Engineer: How does a small helical binder cover a patch of greasy isoleucine and methionine side chains while accommodating the charged and polar groups around it? That is the problem on the putative Se/S carrier protein-like domain-containing protein from Clostridium.

The target sequence, possibly one domain of the protein, is: MYKNEQSQCLLVFASRNQAVFLFNKLIKKGYKVKLISTPCSISAGCTQSIKFMENDIQAIMAEAKNSNMIIKGIYQITKNGAKYSYIKII

The starting minibinder, 66 residues long, is: NPSPSEERFLAILKLIQAYLEVAKGRGISSKTRREIKKKLRKIKKEPLSPKTKRMVDDLLKEAESQ

A model of the two together, with the target as the first chain:
């Protein structure tokens, strides 16, 4: 059965260091997250973002708050055929 | 039981809610506040249950108060 990519989101940070720090913390706590290069459609810089399951938003943002992270944006990830699209929510 | 389309709007509302909770105490820029309010008002025009419409209104108030 086809699984809709709408269940995944991207958390975008002001800096690569913030993304890496929070990612490592989330992994150590057992969250299912991935660290990816921020898509060029979102940012021209060499930054990284955290891909996560949408249902984990509350827990992930609680960790971001506890770590004093600066969230630049939150995007929903969709797939149309072979292409990914990022819908800006924040 | 919300419809599949309402469930999608609820997911967006939960993302906005989580963001505003993180920003509480720190605040949000005027640009970010305007963008959040614009998205919330667009969602409010959709056919939503009264409960979901109340959530949109609560988030609009929260965004304005930040």
């Amino acid at each position: 059965m086809y699984k809709n990519e709408q269940s995944q989101c991207l958390l975008v940070f002001a800096s690569r260091n913030q993304a890496v720090f929070l990612f490592n913390k989330l992994i150590k706590k057992g969250y299912k997250v991935k660290l990816i290069s921020t898509p060029c459609s979102i940012s021209a810089g060499c930054t990284q973002s955290i891909k996560f399951m949408e249902n984990d938003i509350q827990a992930i943002m609680a960790e971001a708050k506890n770590s004093n992270m600066i969230i630049k944006g939150i995007y929903q990830i969709t797939k149309n055929g072979a292409k990914y699209s990022y819908i800006k929510i924040i | 039981n919300p419809s599949p389309s309402e469930e999608r709007f609820l997911a967006i509302l939960k993302l906005i809610q989580a963001y505003l909770e993180v920003a509480k105490g720190r605040g949000i820029s005027s640009k970010t506040r305007r963008e959040i309010k614009k998205k919330l008002r667009k969602i409010k025009k959709e056919p939503l249950s009264p409960k979901t419409k109340r959530m949109v209104d609560d988030l609009l108030k929260e965004a304005e108060s930040q």

Analyst: The structures here are computed, so every effect on binding is a prediction and not a measurement. In the starting model, the binder's first helix lies across helix and strand residues of the target, with further contacts from the following loop and the second helix.

Engineer: What does R26F do in that binder loop?

Analyst: The variant is far less likely to bind, by the model. R26 hydrogen-bonds to the backbone of target M69. Phenylalanine rests against target I70 and I71 instead, but its ring cannot form that bond, and the added nonpolar contact apparently does not compensate.

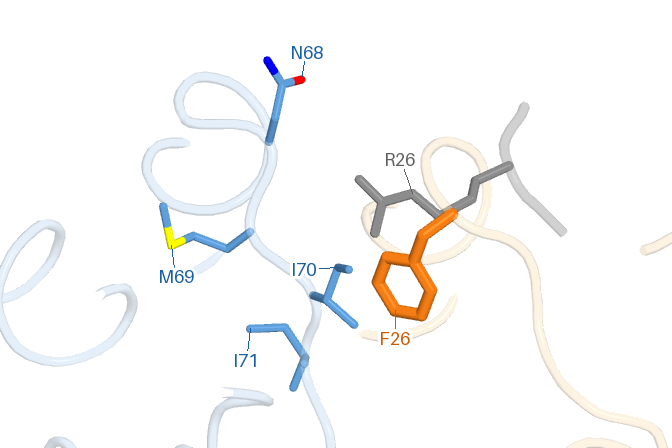
R26F near target N68, M69, I70 and I71, with the old side chain gray, the new one orange and target residues blue. The close-ups each come from a single predicted structure, whose polar contacts are dashed; the text goes by what most predictions agree on, which may be fewer bonds.

Engineer: What about R8W with E21D, both in the first helix?

Analyst: Predicted binding becomes much less likely. In the parent sequence, R8 has no lasting target contact, while E21 has a backbone hydrogen bond with target K65. The variant cannot be placed reliably on the target, so I cannot separate the effects of the bulky tryptophan and the shorter acid.

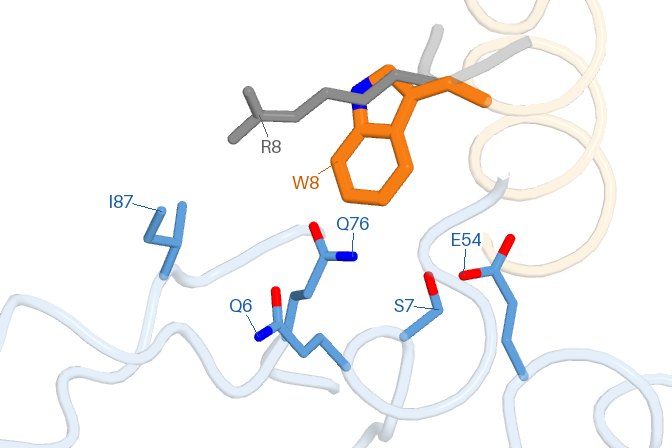
R8W with target Q6, S7, E54, Q76 and I87.

Engineer: And L15N, midway along that helix?

Analyst: The model makes it far less likely to bind. L15 nestles among target C9, I57, I74, Q76 and I89, and with asparagine no dependable arrangement emerges. A polar amide probably pays to shed water in this largely hydrophobic spot and gets little back.

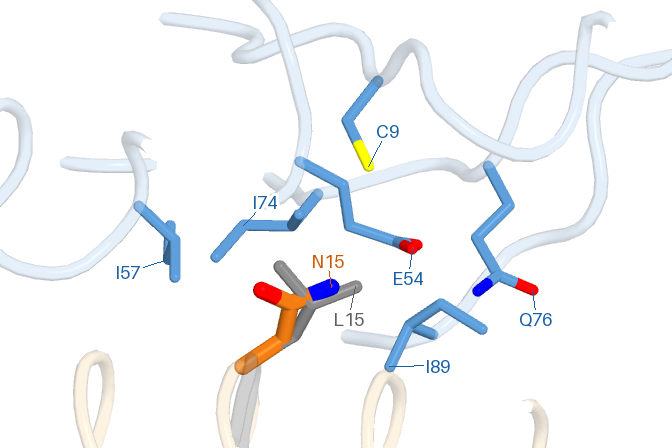
L15N laid onto the earlier design's pose, with target C9, E54, I57, I74, Q76 and I89.

Engineer: What happens when E21K reverses a charge on the binder?

Analyst: It is about as likely to bind as before, by the model. K21 retains the backbone hydrogen bond with target K65 and adds a hydrogen bond to target Q58, without a net benefit. The starting design remains the parent sequence.

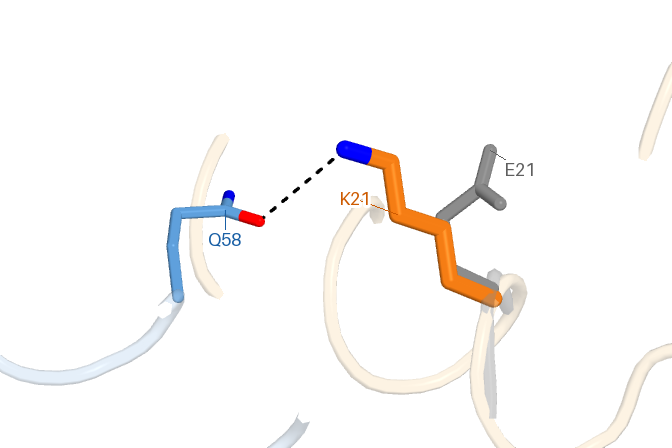
E21K beside target Q58.

Engineer: How does K39I fare in the second helix?

Analyst: Binding is predicted to be far less likely. K39 lies against target I89, and the isoleucine variant has no trustworthy placement. Lysine may offer a flexible hydrocarbon stem while keeping its charge in water, which a shorter, branched side chain cannot imitate.

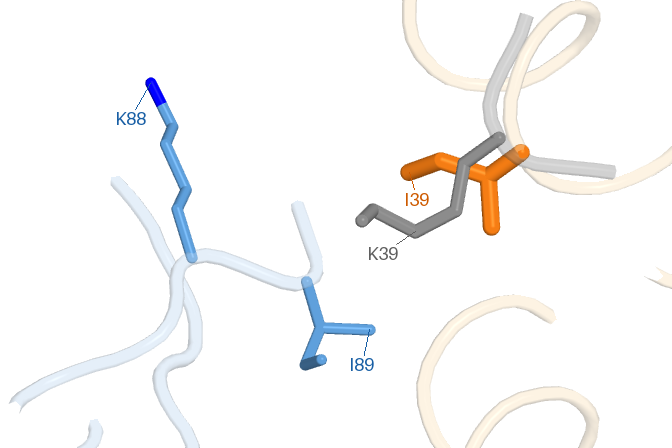
K39I beside target K88 and I89.

Engineer: Suppose the first helix takes E7R and K14R together.

Analyst: That variant is more likely to bind, by the model, and becomes the parent sequence. The contacts do not explain why. Position 7 makes no consistent contact either way, position 14 only grazes target I57 and Q58 before and after, and binder I16 loses its contact with target I90. Neither mutation can be credited alone.

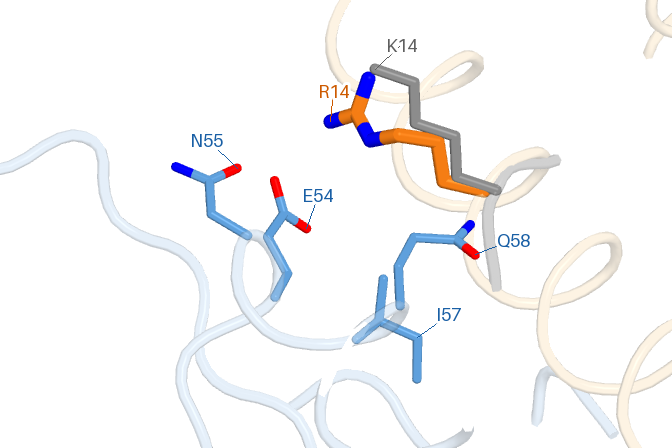
K14R with target E54, N55, I57 and Q58.

Engineer: With those arginines in place, what does A18G do?

Analyst: The model finds binding more likely, so A18G joins the parent sequence. The methyl group of A18 meets target I57 and M61, whereas glycine only brushes M61. Elsewhere, binder A11 gains contact with target E54 and binder V22 with target A64 and I71, while binder Y19 leaves M61. Glycine usually costs helix stability, but here the missing methyl may let the helix settle better against the target.

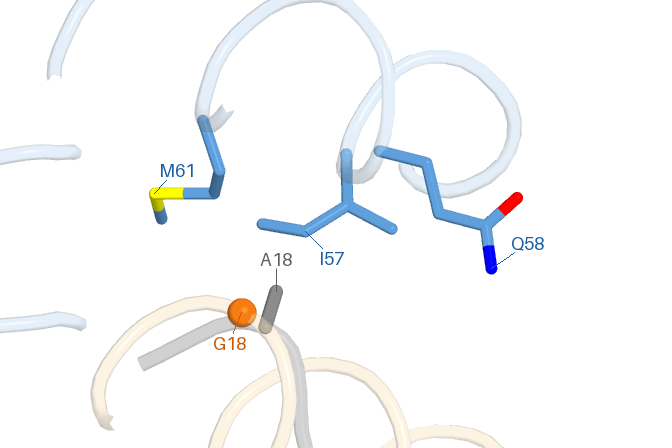
A18G facing target I57, Q58 and M61.

Engineer: What about I12T, earlier in the same helix?

Analyst: It is much less likely to bind in the prediction. I12 leans on target I89. Threonine keeps that contact and hydrogen-bonds to target Q76, but the binder shifts: its A11 loses target E54, and its Y19 trades target I71 and I74 for M61. The new bond seems a poor exchange for the earlier fit.

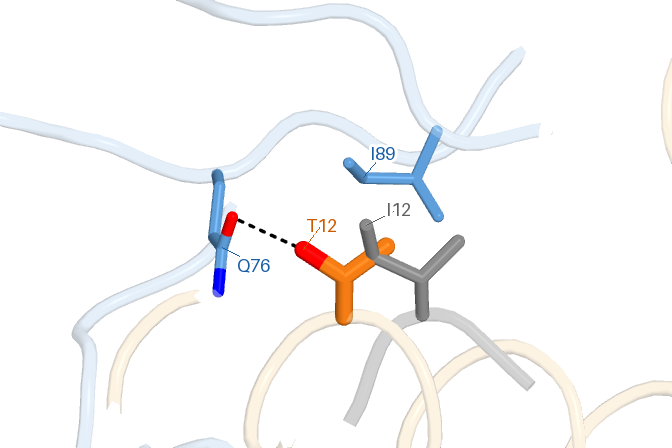
I12T beside target Q76 and I89.

Engineer: And trimming the binder's glutamate with E21A?

Analyst: By the model, that leaves it far less likely to bind. In this parent sequence, E21 forms a salt bridge with target K65. Alanine holds no stable contact, and the binder moves, separating its L15 from target I74 and its Y19 from target I71. Since lysine is tolerated in the starting design, a long polar side chain may matter more than negative charge itself.

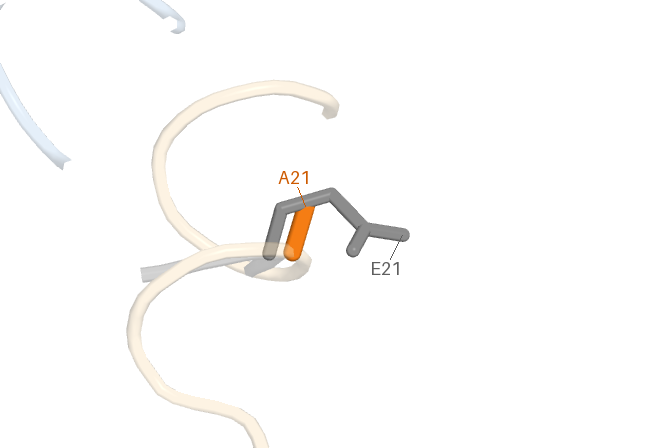
E21A, with the old binder laid onto the new pose.

Engineer: What if G18A accompanies E21A?

Analyst: The pair is predicted to be far less likely to bind than the parent sequence. A18 regains target I57 and M61, and binder Q17 hydrogen-bonds to target Q58. However, the salt bridge to K65 dwindles to a glancing touch, and binder V22 loses target A64 and I71. Each alanine is also disfavored in a single-mutation comparison, so both plausibly contribute.

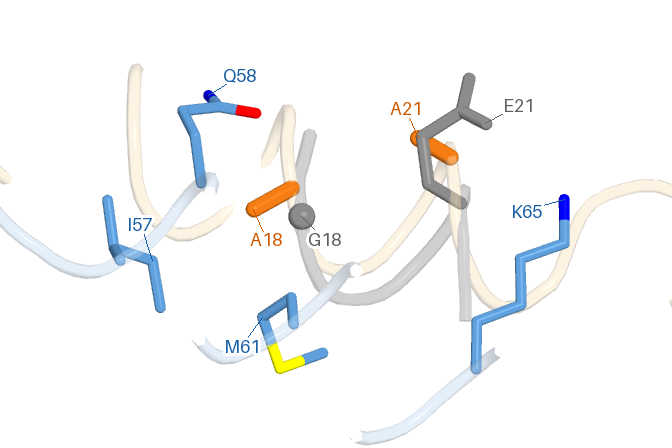
G18A and E21A with target I57, Q58, M61 and K65.

Engineer: How does an aromatic ring do, with I12F?

Analyst: Modeled binding is much less likely. The parent sequence has I12 against target I89, while this variant finds no convincing position on the target. Being hydrophobic is apparently insufficient here, and the ring may be the wrong shape.

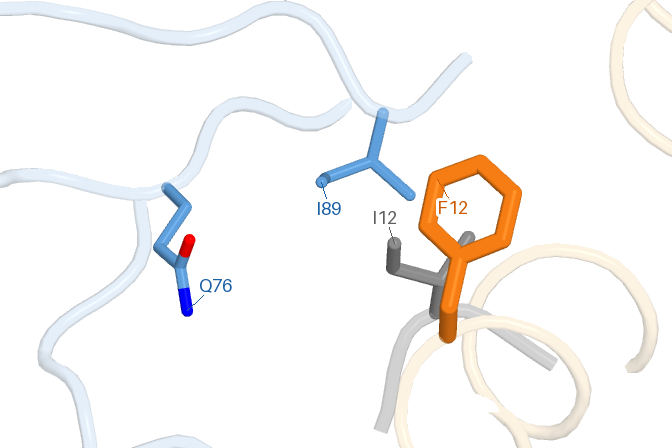
I12F beside target Q76 and I89.

Engineer: And a smaller, polar ring, with I12H?

Analyst: This variant is also far less likely to bind, by the model. Like threonine, histidine touches target I89 and hydrogen-bonds to target Q76. Binder I16 picks up target I89 and I90, but binder A11 loses target E54, and binder V22 loses target A64 and I71. Together, the replacements suggest that isoleucine's particular shape helps seat the helix.

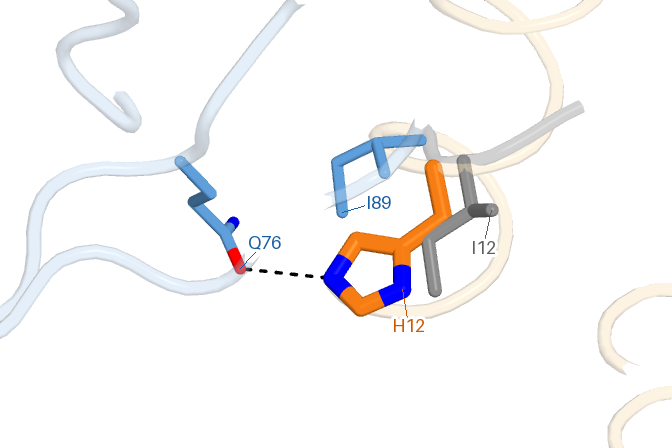
I12H beside target Q76 and I89.

Engineer: What comes of L15M with G18V?

Analyst: The prediction is a variant much less likely to bind. Methionine keeps leucine's contacts with target C9, I57 and I89 but misses I74. Valine reaches target I57, Q58 and M61, where glycine only skims M61, while binder A11, Y19 and V22 lose target E54, I71 and A64, respectively. Valine may prop the helix away, though the blame cannot be divided.

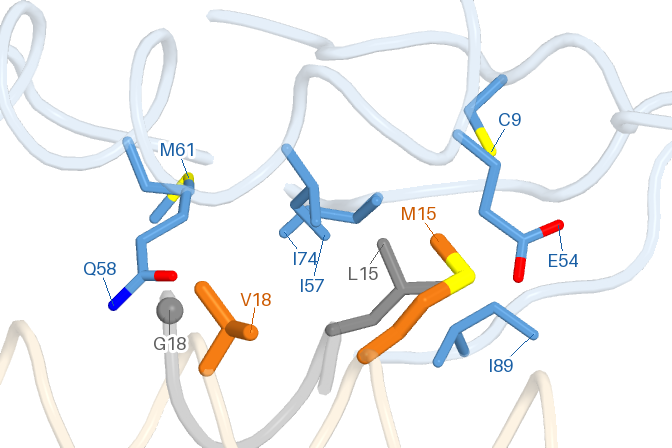
L15M and G18V with target C9, E54, I57, Q58, M61, I74 and I89.

Engineer: Binder A11 sits next to target E54. What does A11R do?

Analyst: It makes binding far less likely, according to the model. Arginine touches E54 as alanine does, with no salt bridge despite the opposite charges. The binder shifts, and its L15, Y19 and V22 lose target I74, I71 and A64, respectively. There may be too little room for so long a side chain.

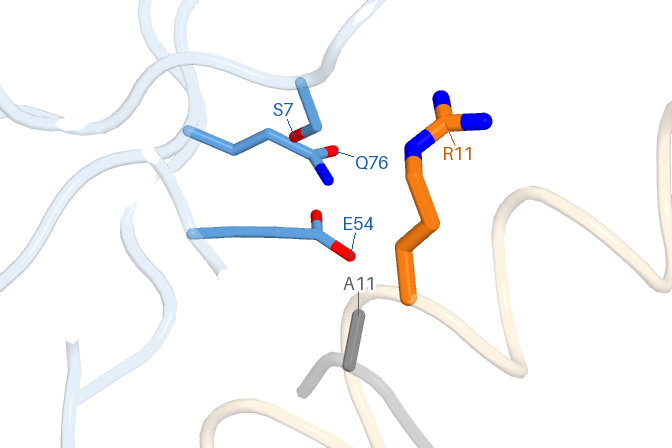
A11R with target S7, E54 and Q76.

Engineer: What about Y19A in the first helix?

Analyst: The model rates it far less likely to bind. Y19 spans target I71, I74 and I90, and without the ring the complex becomes uncertain. A methyl group presumably cannot cover that broad hydrophobic surface.

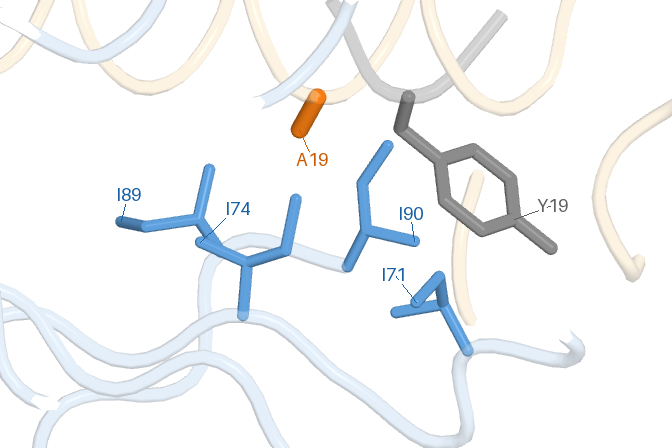
Y19A with target I71, I74, I89 and I90.

Engineer: And Y19L together with V22M?

Analyst: Binding is again predicted to be much less likely. In the parent sequence, Y19 covers those isoleucines and V22 fits among target M61, A64, K65 and I71. Both replacements are hydrophobic, yet no reliable placement results. Shape probably matters, but either mutation could be responsible.

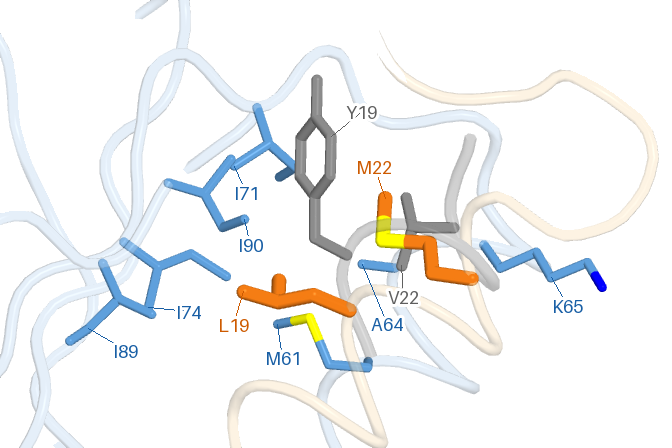
Y19L and V22M with target M61, A64, K65, I71, I74, I89 and I90.

Engineer: Which design comes out best overall?

Analyst: The one carrying E7R, K14R and A18G. By the model, it is far more likely to bind than the starting design, and its interface is predicted with confidence.

Its sequence is: NPSPSERRFLAILRLIQGYLEVAKGRGISSKTRREIKKKLRKIKKEPLSPKTKRMVDDLLKEAESQ

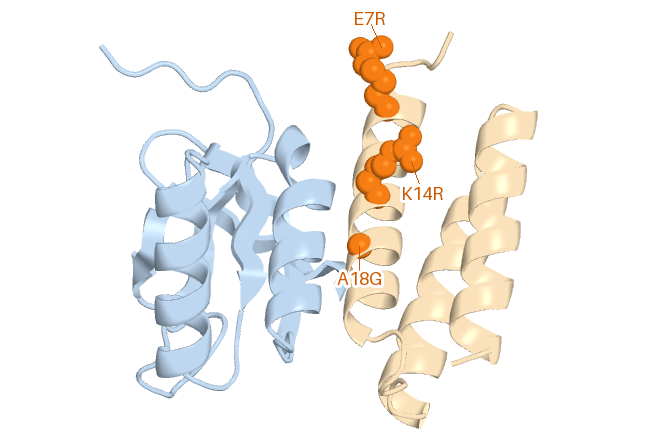
The final complex, with the target pale blue, the binder pale orange and the changes E7R, K14R and A18G marked by orange spheres.

Engineer: So what does this target want from a binder?

Analyst: The predictions favor a helix with a precisely shaped hydrophobic face. That means isoleucine at binder position 12 against target I89, leucine at 15 among target C9, I57, I74 and I89, tyrosine at 19 across target I71, I74 and I90, and valine at 22 among target M61, A64, K65 and I71. They also favor small residues alongside, alanine at 11 and glycine at 18.

Around that face, they favor a long polar residue at 21 near target K65 and arginine at 26 for the backbone of target M69. In the second helix, binder K39 meets target I89, and binder I36, which no variant tests, meets target I90. The arginines at 7 and 14 are favored as a pair, for reasons the contacts leave open.

The predictions disfavor polar residues at 12 and 15, rings at 12, loss of the ring at 19, added bulk at 11 or 18, and the nonpolar replacements tried at 21, 26 and 39. A new hydrogen bond or contact at one position does not appear to pay when the rest of the helix loses its fit.